The target, a PH domain-containing protein from Nocardiopsaceae (possibly just one domain of it): MTDPDLQLTPEEEDFYAKSSITVVFDIFADTATRIGGKYVHLADHAATEEERRHWKAKIYEVRDQRRAADPDDREALVAHIKRWQAEVARLKDR

The starting binder, an antibody Fv: VH: QVQLVQSGAEVKKPGASVKVSCKASGYDFKKDIIHWVRQAPGQGLEWMGYIIAFPNFTKYNEKFRGKATMTSDTSASTAYMELSSLRSDDTAVYYCARQSGSKLYFEYWGQGTTVTVSS VL: DIVMTQSPSTLSASVGDRVTITCKASQDISNHLAWYQQKPGKAPKLLISDASTLASGVPSRFSGSGSGTEFTLTISSLQPDDFATYFCQQTLSSSATFGQGTKLEIK

Computed backbone of the complex, before any changes:
Amino acid sequence: MTDPDLQLTPEEEDFYAKSSITVVFDIFADTATRIGGKYVHLADHAATEEERRHWKAKIYEVRDQRRAADPDDREALVAHIKRWQAEVARLKDR
Amino acid sequence: QVQLVQSGAEVKKPGASVKVSCKASGYDFKKDIIHWVRQAPGQGLEWMGYIIAFPNFTKYNEKFRGKATMTSDTSASTAYMELSSLRSDDTAVYYCARQSGSKLYFEYWGQGTTVTVSS
Amino acid sequence: DIVMTQSPSTLSASVGDRVTITCKASQDISNHLAWYQQKPGKAPKLLISDASTLASGVPSRFSGSGSGTEFTLTISSLQPDDFATYFCQQTLSSSATFGQGTKLEIK
Repeated sequence: MTDPDLQLTPEEEDFYAKSSITVVFDIFADTATRIGGKYVHLADHAATEEERRHWKAKIYEVRDQRRAADPDDREALVAHIKRWQAEVARLKDR
Repeated sequence: QVQLVQSGAEVKKPGASVKVSCKASGYDFKKDIIHWVRQAPGQGLEWMGYIIAFPNFTKYNEKFRGKATMTSDTSASTAYMELSSLRSDDTAVYYCARQSGSKLYFEYWGQGTTVTVSS
Repeated sequence: DIVMTQSPSTLSASVGDRVTITCKASQDISNHLAWYQQKPGKAPKLLISDASTLASGVPSRFSGSGSGTEFTLTISSLQPDDFATYFCQQTLSSSATFGQGTKLEIK
């Protein structure tokens, strides 16, 4: 992972390293809900059936990733948080 | 040395709003988690939610979703809780409390802010 | 949600008595339990964390025990300063939940 938008700042790294794993999971679950909601919005407003299927596939991907996540795997949870937050930001105007 | 100082008592009429403040000192406010807990007269403690100034995140007890809004101002080391559309059963003491690092218990509490809602 | 149930709701006792307050959790919370003391008009004060670890400055007459679903707070020899309300709190979930409280009154 070399995308600068997906890297944690030193302050973010410190927070996620020291915070309770249950708080990290709370942020993970909330972030999944936010990106999932954005994909639902995009699917509902899709211009073509092909585009709608594209966004629906993303909805299922996020759901599957949330279901598969190990709630005790801090590093994996944080990686999802960062990736999904970047995606929400990228899609903000849509 | 850690200290949480809350704003003073408020008397409000039904339908009004109130914003309670919680000013932190003696530690790095932006790395910690501030919880809000209420206590109605003669009642126990009821958790309302928490806020993290950085990263910016809030979690609410579902009971208070839409009633309470938690915000913070990192430059002032202050957390806020606003209660909207006040009713008489919102009468309570409202506490802020600091989560102790990775531990989910509260070593430091504000002195409490009494909010009284009456006609 | 993890429901915390305290007993008794009110306890009358005399100075020098040994008192025990019980807290039950609706699910296994391991040792993730805290106890608080609250006096009228004051914020709660942490007494015990992790079921049995005394907080700084708390007198040794206070002790906590238990794990899983049942926990106790014991005051071995009650002092005048100990008449207060006591709350347990599960510390497993970030969504804190408290017992309903036990008021310890002078007999």

The site is mostly helical. Acidic residues (Glu11, Glu12, Asp14, Asp26, Asp30) accompany a hydrophobic set (Phe15, Tyr16, Val23, Ile27), while Lys18 and Thr22 flank a loop containing Ser19 and Ser20. The antibody meets this surface mainly through its heavy chain, especially CDR-H2.

Antibody residues carry H: for the heavy chain or L: for the light chain, and target residues have no prefix. Numbering is sequential along each chain. All structures and binding outcomes here are computed, and none is measured. Each design is built on and compared with the reference, the best design so far, which at first is the starting binder.

## Design 1: H:Gly101

Leucine goes in place of H:Gly101, a CDR-H3 residue that only grazes Lys18. The design is predicted to bind better and becomes the reference.

The leucine packs against Lys18, and H:Leu104 gains a contact with Thr22. Lysine has a long hydrocarbon stem beneath its charge, which leucine can probably cover in a way glycine cannot.

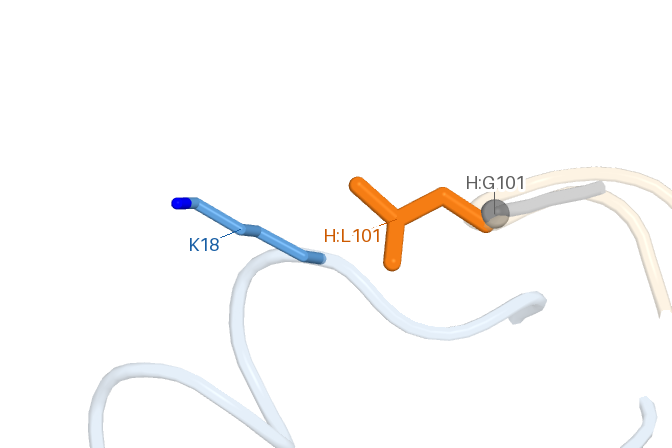
Leucine (orange) in place of H:Gly101 (gray), with the target's Lys18 (blue). Dashes in these pictures mark polar contacts in a single prediction; a bond that most other predictions lack is treated as absent in the text.

## Design 2: H:Phe57

This design has serine in place of H:Phe57, whose ring extends from CDR-H2 to lie against Asp26, Ile27 and Asp30. It underperforms in silico, so phenylalanine stays.

Serine hydrogen-bonds to Asp30, and neighboring residues pick up packing on Asp26 and Ile27. However, H:Tyr50 loses Val23 and H:Leu104 loses Thr22. The new contacts apparently fall short of replacing a broad ring.

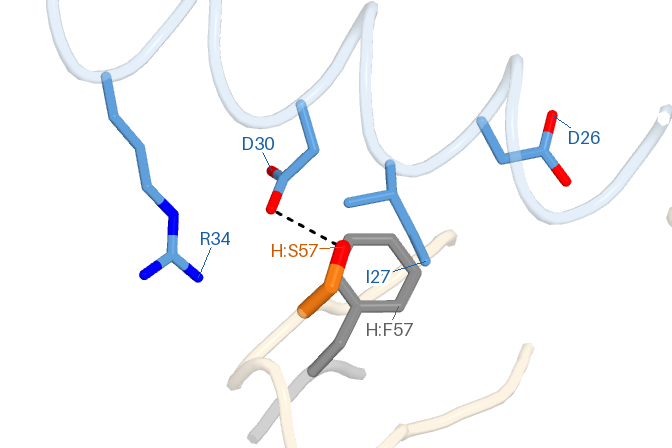
Serine in place of H:Phe57, with Asp26, Ile27, Asp30 and Arg34.

## Design 3: H:Lys30

In CDR-H1, leucine stands in place of H:Lys30, which forms a salt bridge with Glu11. Predicted binding is about the same, and the reference keeps its lysine.

Leucine makes no lasting contact with the target. The bridge therefore seems to add little, as is common when water competes for both charges.

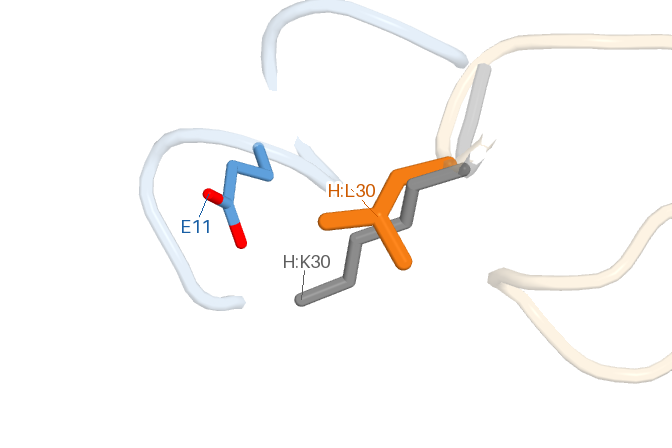
Leucine in place of H:Lys30, with Glu11.

## Design 4: H:Phe54 and H:Leu104

Two replacements come together: leucine in place of H:Phe54 in CDR-H2, and tyrosine in place of H:Leu104 in CDR-H3. The phenylalanine rests on Glu11 and Glu12, and the original leucine on Ser20 and Thr22. The design is expected to be a much weaker binder and is set aside.

H:Leu54 still touches both glutamates, while H:Tyr104 packs against Ser20 and hydrogen-bonds to it and to Thr22. These contacts do not explain the loss, and this pairing alone cannot assign it to either replacement.

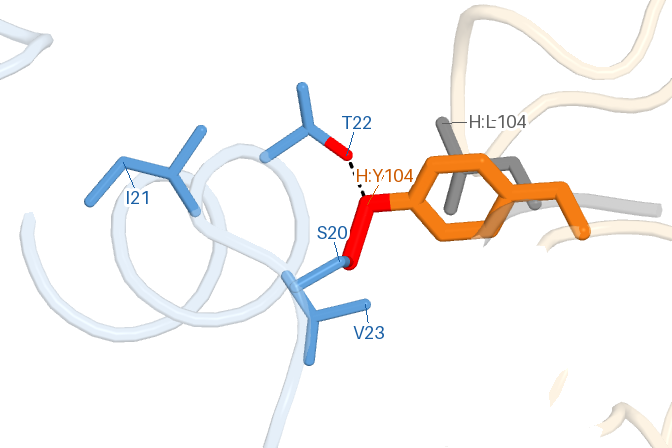
Tyrosine in place of H:Leu104, with Ser20, Ile21, Thr22 and Val23.

## Design 5: H:Phe57

Here isoleucine sits in place of H:Phe57, the ring spanning Asp26, Ile27 and Asp30. The design underperforms by a wide margin in silico, leaving the reference unchanged.

Isoleucine reaches Ile27 and Asp30 but misses Asp26. H:Ile52 gains Ile27, while H:Tyr50 loses Val23. Hydrophobicity alone seems insufficient: the branched side chain offers neither the ring's flat face nor serine's hydrogen bond.

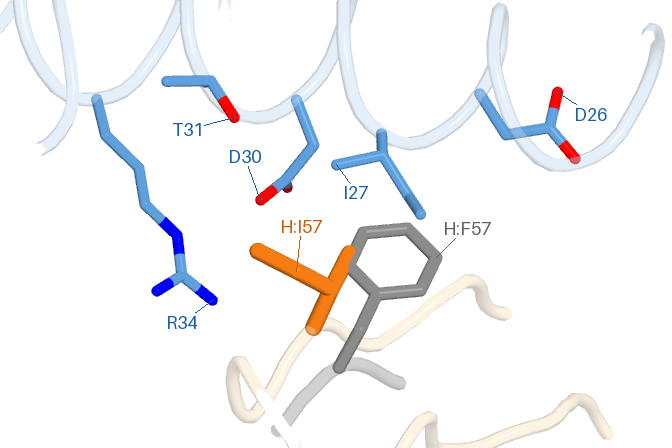
Isoleucine in place of H:Phe57, with Asp26, Ile27, Asp30, Thr31 and Arg34.

## Design 6: H:Phe57

Arginine in place of H:Phe57 puts a positive charge where the ring meets Asp26, Ile27 and Asp30. This version is predicted to bind worse and is dropped.

Arginine forms a salt bridge with Asp30, hydrogen-bonds to Thr31 and Gln85, and packs against Ile27 and Arg34. Repulsion from Arg34 may offset those gains, as may the lost packing on Asp26. H:Tyr50 again leaves Val23, and H:Lys30 loses its bridge to Glu11.

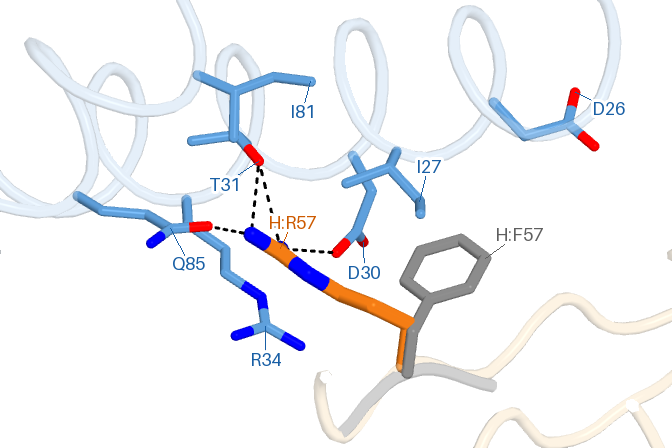
Arginine in place of H:Phe57, with target residues including Asp30, Thr31, Arg34 and Gln85.

## Design 7: H:Tyr50

Lysine goes in place of H:Tyr50, a CDR-H2 residue that leans on Val23 and hydrogen-bonds to Asp26. A far weaker binder is expected, so tyrosine remains.

Lysine makes a salt bridge with Asp26 but gives up Val23. Tyrosine probably suits this spot because it serves a nonpolar neighbor and a polar one at once.

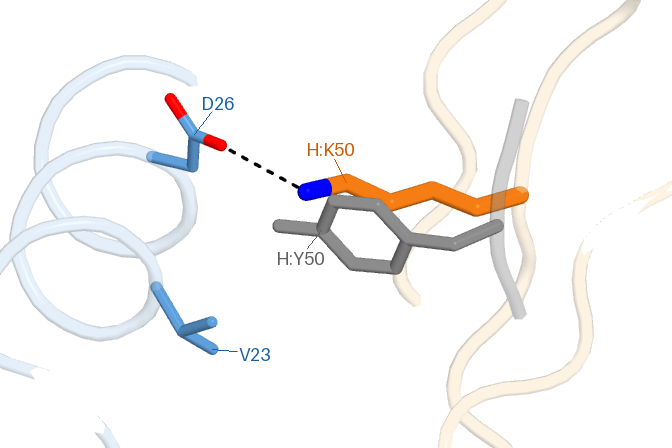
Lysine in place of H:Tyr50, with Val23 and Asp26.

## Design 8: H:Phe57 and H:Lys59

CDR-H2 receives leucine in place of H:Phe57 and glycine in place of H:Lys59. The ring covers Asp26, Ile27 and Asp30, and the lysine both lies against Asp26 and pairs with its charge. The design is predicted to bind much worse, and neither replacement is kept.

The antibody cannot be placed reliably on the target, so its new contacts are unknown. Changing two partners of Asp26 at once is a plausible cause, though their effects cannot be separated.

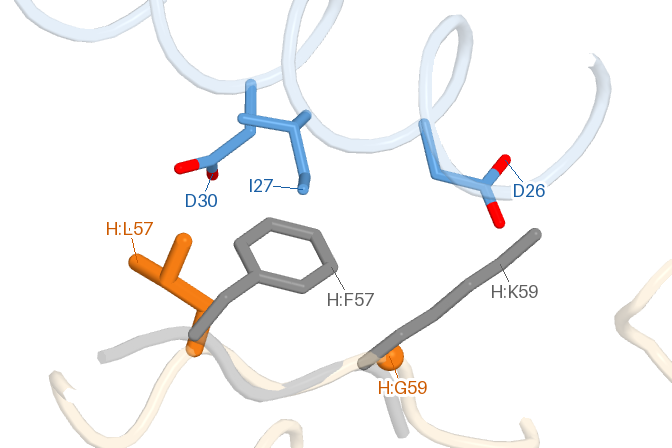
Leucine in place of H:Phe57 and glycine in place of H:Lys59, overlaid on the reference pose with Asp26, Ile27 and Asp30.

## Design 9: L:Ser94

In CDR-L3, tyrosine stands in place of L:Ser94, which hydrogen-bonds to Asp26. In silico, the design underperforms severely, and serine stays.

The modelled complex is too uncertain to supply contacts. Both side chains carry a hydroxyl, but tyrosine holds it much farther from the backbone, and the ring may not fit beside Asp26.

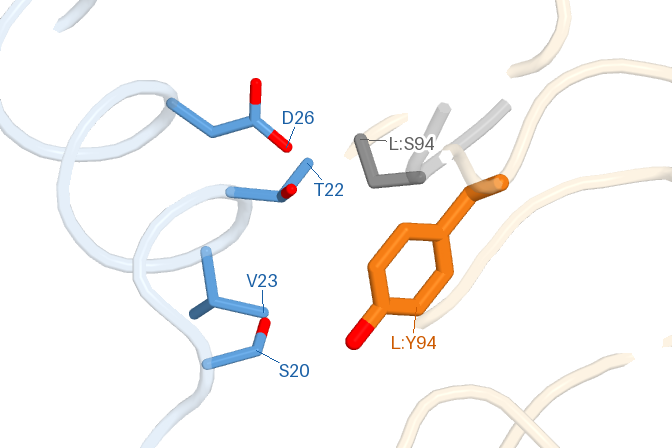
Tyrosine in place of L:Ser94, with Ser20, Thr22, Val23 and Asp26.

## Design 10: H:Phe54 and L:Leu92

This design combines leucine in place of H:Phe54, which rests on Glu11 and Glu12, with tyrosine in place of L:Leu92, a CDR-L3 residue that just brushes Thr22. It outperforms the reference in silico, and both replacements carry forward.

H:Leu54 packs against Glu12, and L:Tyr92 still hardly reaches Thr22. The contacts offer no clear reason for the gain, and neither replacement can take sole credit. Since H:Leu54 also appears in design 4, H:Tyr104 now looks the likelier cause of that loss.

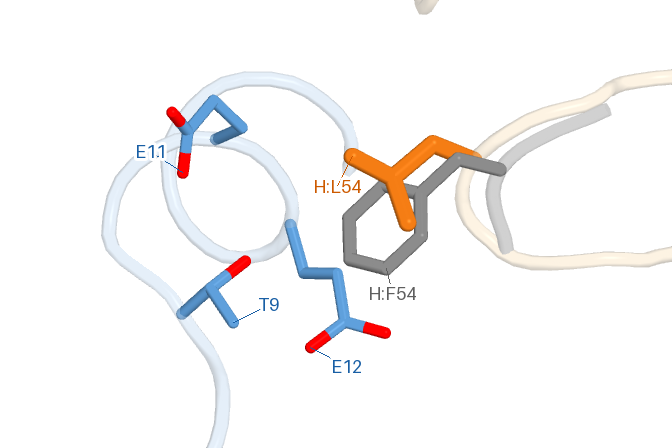
Leucine in place of H:Phe54, with Thr9, Glu11 and Glu12.

## Design 11: H:Lys59

Phenylalanine goes in place of H:Lys59, which offers Asp26 both packing and a salt bridge. The result is expected to be a weaker binder, so lysine is retained.

The ring preserves the packing but cannot pair with the carboxylate. Charge appears to matter more here than at H:Lys30.

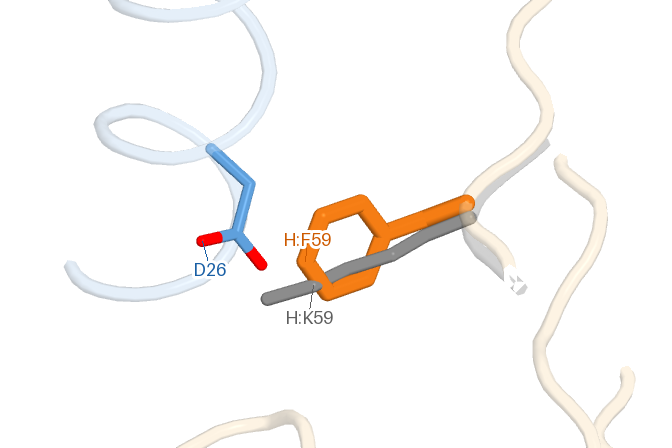
Phenylalanine in place of H:Lys59, with Asp26.

## Design 12: H:Pro55

Leucine sits in place of H:Pro55, a CDR-H2 residue touching Phe15 and Tyr16. This design is expected to be a stronger binder and takes over as the reference.

Leucine keeps both aromatic contacts and adds Glu12, while neighboring H:Leu54 now reaches Phe15. A longer side chain and a less constrained backbone may let the loop settle more fully over this patch.

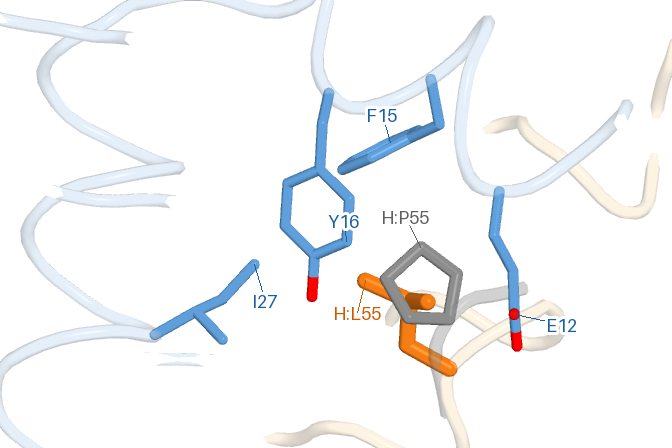
Leucine in place of H:Pro55, with Glu12, Phe15, Tyr16 and Ile27.

## Design 13: H:Ile52 and L:Tyr92

Glutamate in place of H:Ile52 accompanies threonine in place of L:Tyr92. The isoleucine, in CDR-H2, packs against Phe15, while the tyrosine only skims Thr22. Binding is predicted to be far worse, and the reference stands.

The new residues have the same partners, but the antibody shifts on the target and H:Ile33 loses its contact with Phe15. A carboxylate against a hydrophobic ring on an acidic surface is probably costly, although the light-chain replacement may contribute too.

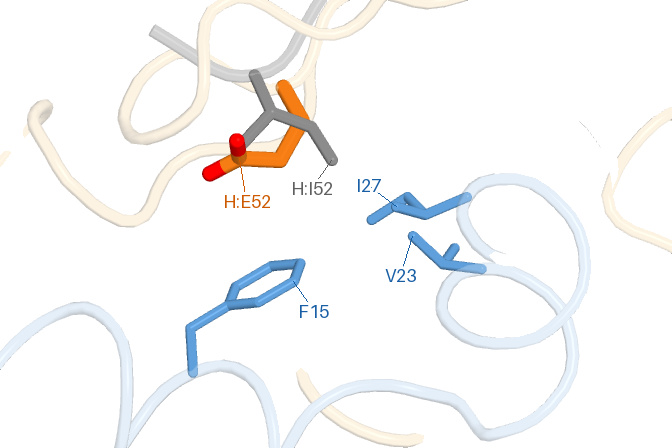
Glutamate in place of H:Ile52, with Phe15, Val23 and Ile27.

## Design 14: H:Ile52 and L:Ser94

Tryptophan goes in place of H:Ile52, which contacts Phe15, and lysine in place of L:Ser94, which hydrogen-bonds to Asp26. The pair underperforms heavily in silico and is discarded.

No dependable binding arrangement emerges. Both side chains are larger than those they replace, so crowding at either position could outweigh an otherwise reasonable chemical match.

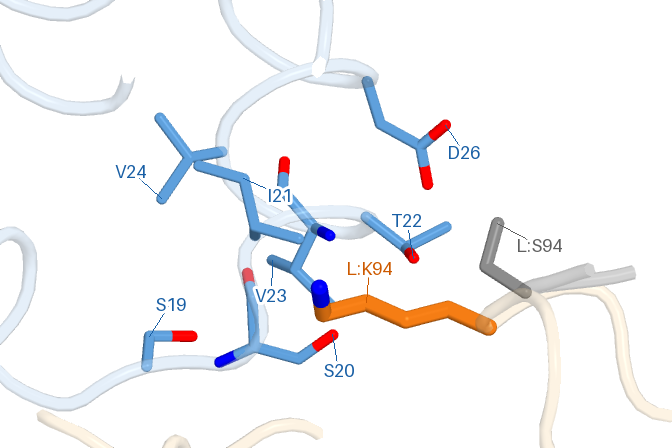
Lysine in place of L:Ser94, overlaid on the reference pose with Ser19 through Val24 and Asp26.

## Design 15: H:Leu101

Isoleucine stands in place of H:Leu101, which lies against Lys18. The design performs on a par with the reference in silico, and leucine stays.

Isoleucine also packs against Lys18, and its backbone hydrogen-bonds to the backbone of Ser20. Either isomer seems able to cover the lysine, and the extra bond brings no evident net gain.

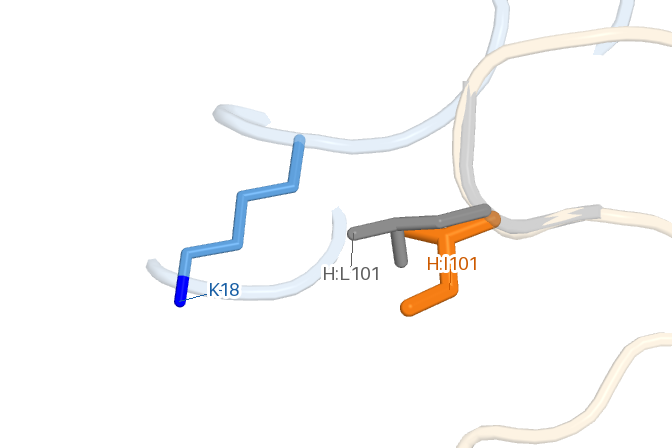
Isoleucine in place of H:Leu101, with Lys18.

## Design 16: H:Ile33

CDR-H1 receives tyrosine in place of H:Ile33, which touches Phe15 and Val23. The design is predicted to bind worse, so isoleucine remains.

Tyrosine keeps both contacts and hydrogen-bonds to Ser19. H:Leu101 also gains packing on Phe15 and Ser19, plus a backbone hydrogen bond with Ser20. These additions leave the decline unexplained, though fitting the larger ring may introduce strain.

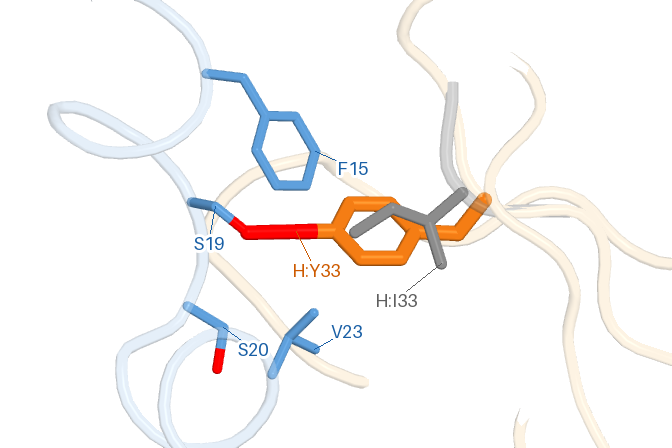
Tyrosine in place of H:Ile33, with Phe15, Ser19, Ser20 and Val23.

## Design 17: H:Leu104

Phenylalanine goes in place of H:Leu104, which in this reference rests on Thr22. A weaker binder is expected, and leucine is kept.

The ring packs against Val23 instead of Thr22. Together with design 4, this suggests that an aromatic side chain fits here less well than leucine.

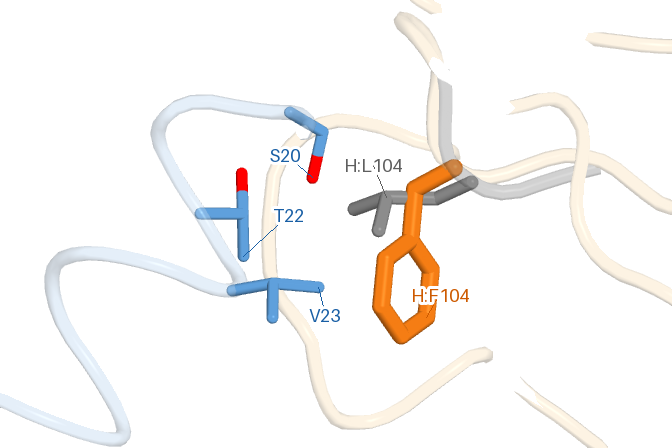
Phenylalanine in place of H:Leu104, with Ser20, Thr22 and Val23.

## The resulting binder

The best design overall is design 12: VH: QVQLVQSGAEVKKPGASVKVSCKASGYDFKKDIIHWVRQAPGQGLEWMGYIIALLNFTKYNEKFRGKATMTSDTSASTAYMELSSLRSDDTAVYYCARQSLSKLYFEYWGQGTTVTVSS VL: DIVMTQSPSTLSASVGDRVTITCKASQDISNHLAWYQQKPGKAPKLLISDASTLASGVPSRFSGSGSGTEFTLTISSLQPDDFATYFCQQTYSSSATFGQGTKLEIK

It has leucine in place of each of H:Phe54, H:Pro55 and H:Gly101, and tyrosine in place of L:Leu92. It is predicted to bind far better than the starting antibody, and its interface is modelled with confidence.

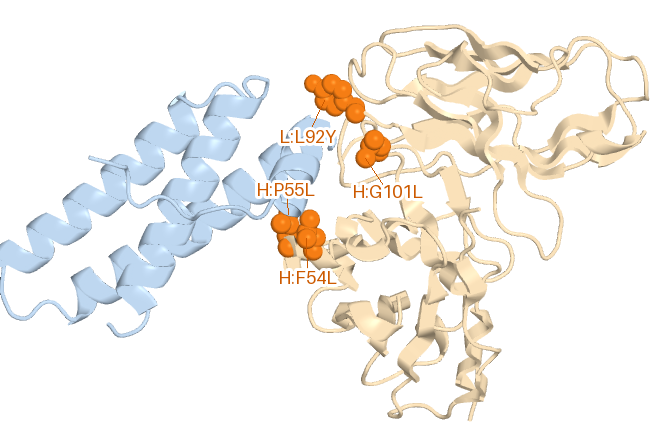
The whole complex, with the target in pale blue, the binder in pale orange and side chains that differ from the start as orange spheres.

## What this target wants

The predictions favor medium-sized aliphatic side chains from Glu11 to Val23. H:Ile33, H:Ile52, H:Leu54 and H:Leu55 gather around Phe15, leucine or isoleucine at H:101 covers Lys18, and H:Leu104 meets Thr22. Support for H:Leu54 and L:Tyr92 applies to them as a pair.

Around Asp26, they favor specific partners: hydrogen bonds from H:Tyr50 and the small L:Ser94, a positive charge from H:Lys59, and the flat ring of H:Phe57 reaching across to Ile27 and Asp30. The salt bridge from H:Lys30 appears dispensable, while the one from H:Lys31 to Asp14 is untested.

They disfavor aromatic bulk at H:33, H:104 and L:94, and the loss of the ring at H:50 or H:57. Charge or bulk at H:52 is also suspect, though tested only in paired replacements. Although the site is acidic, the predictions argue against trading well-fitted packing for an extra salt bridge or hydrogen bond.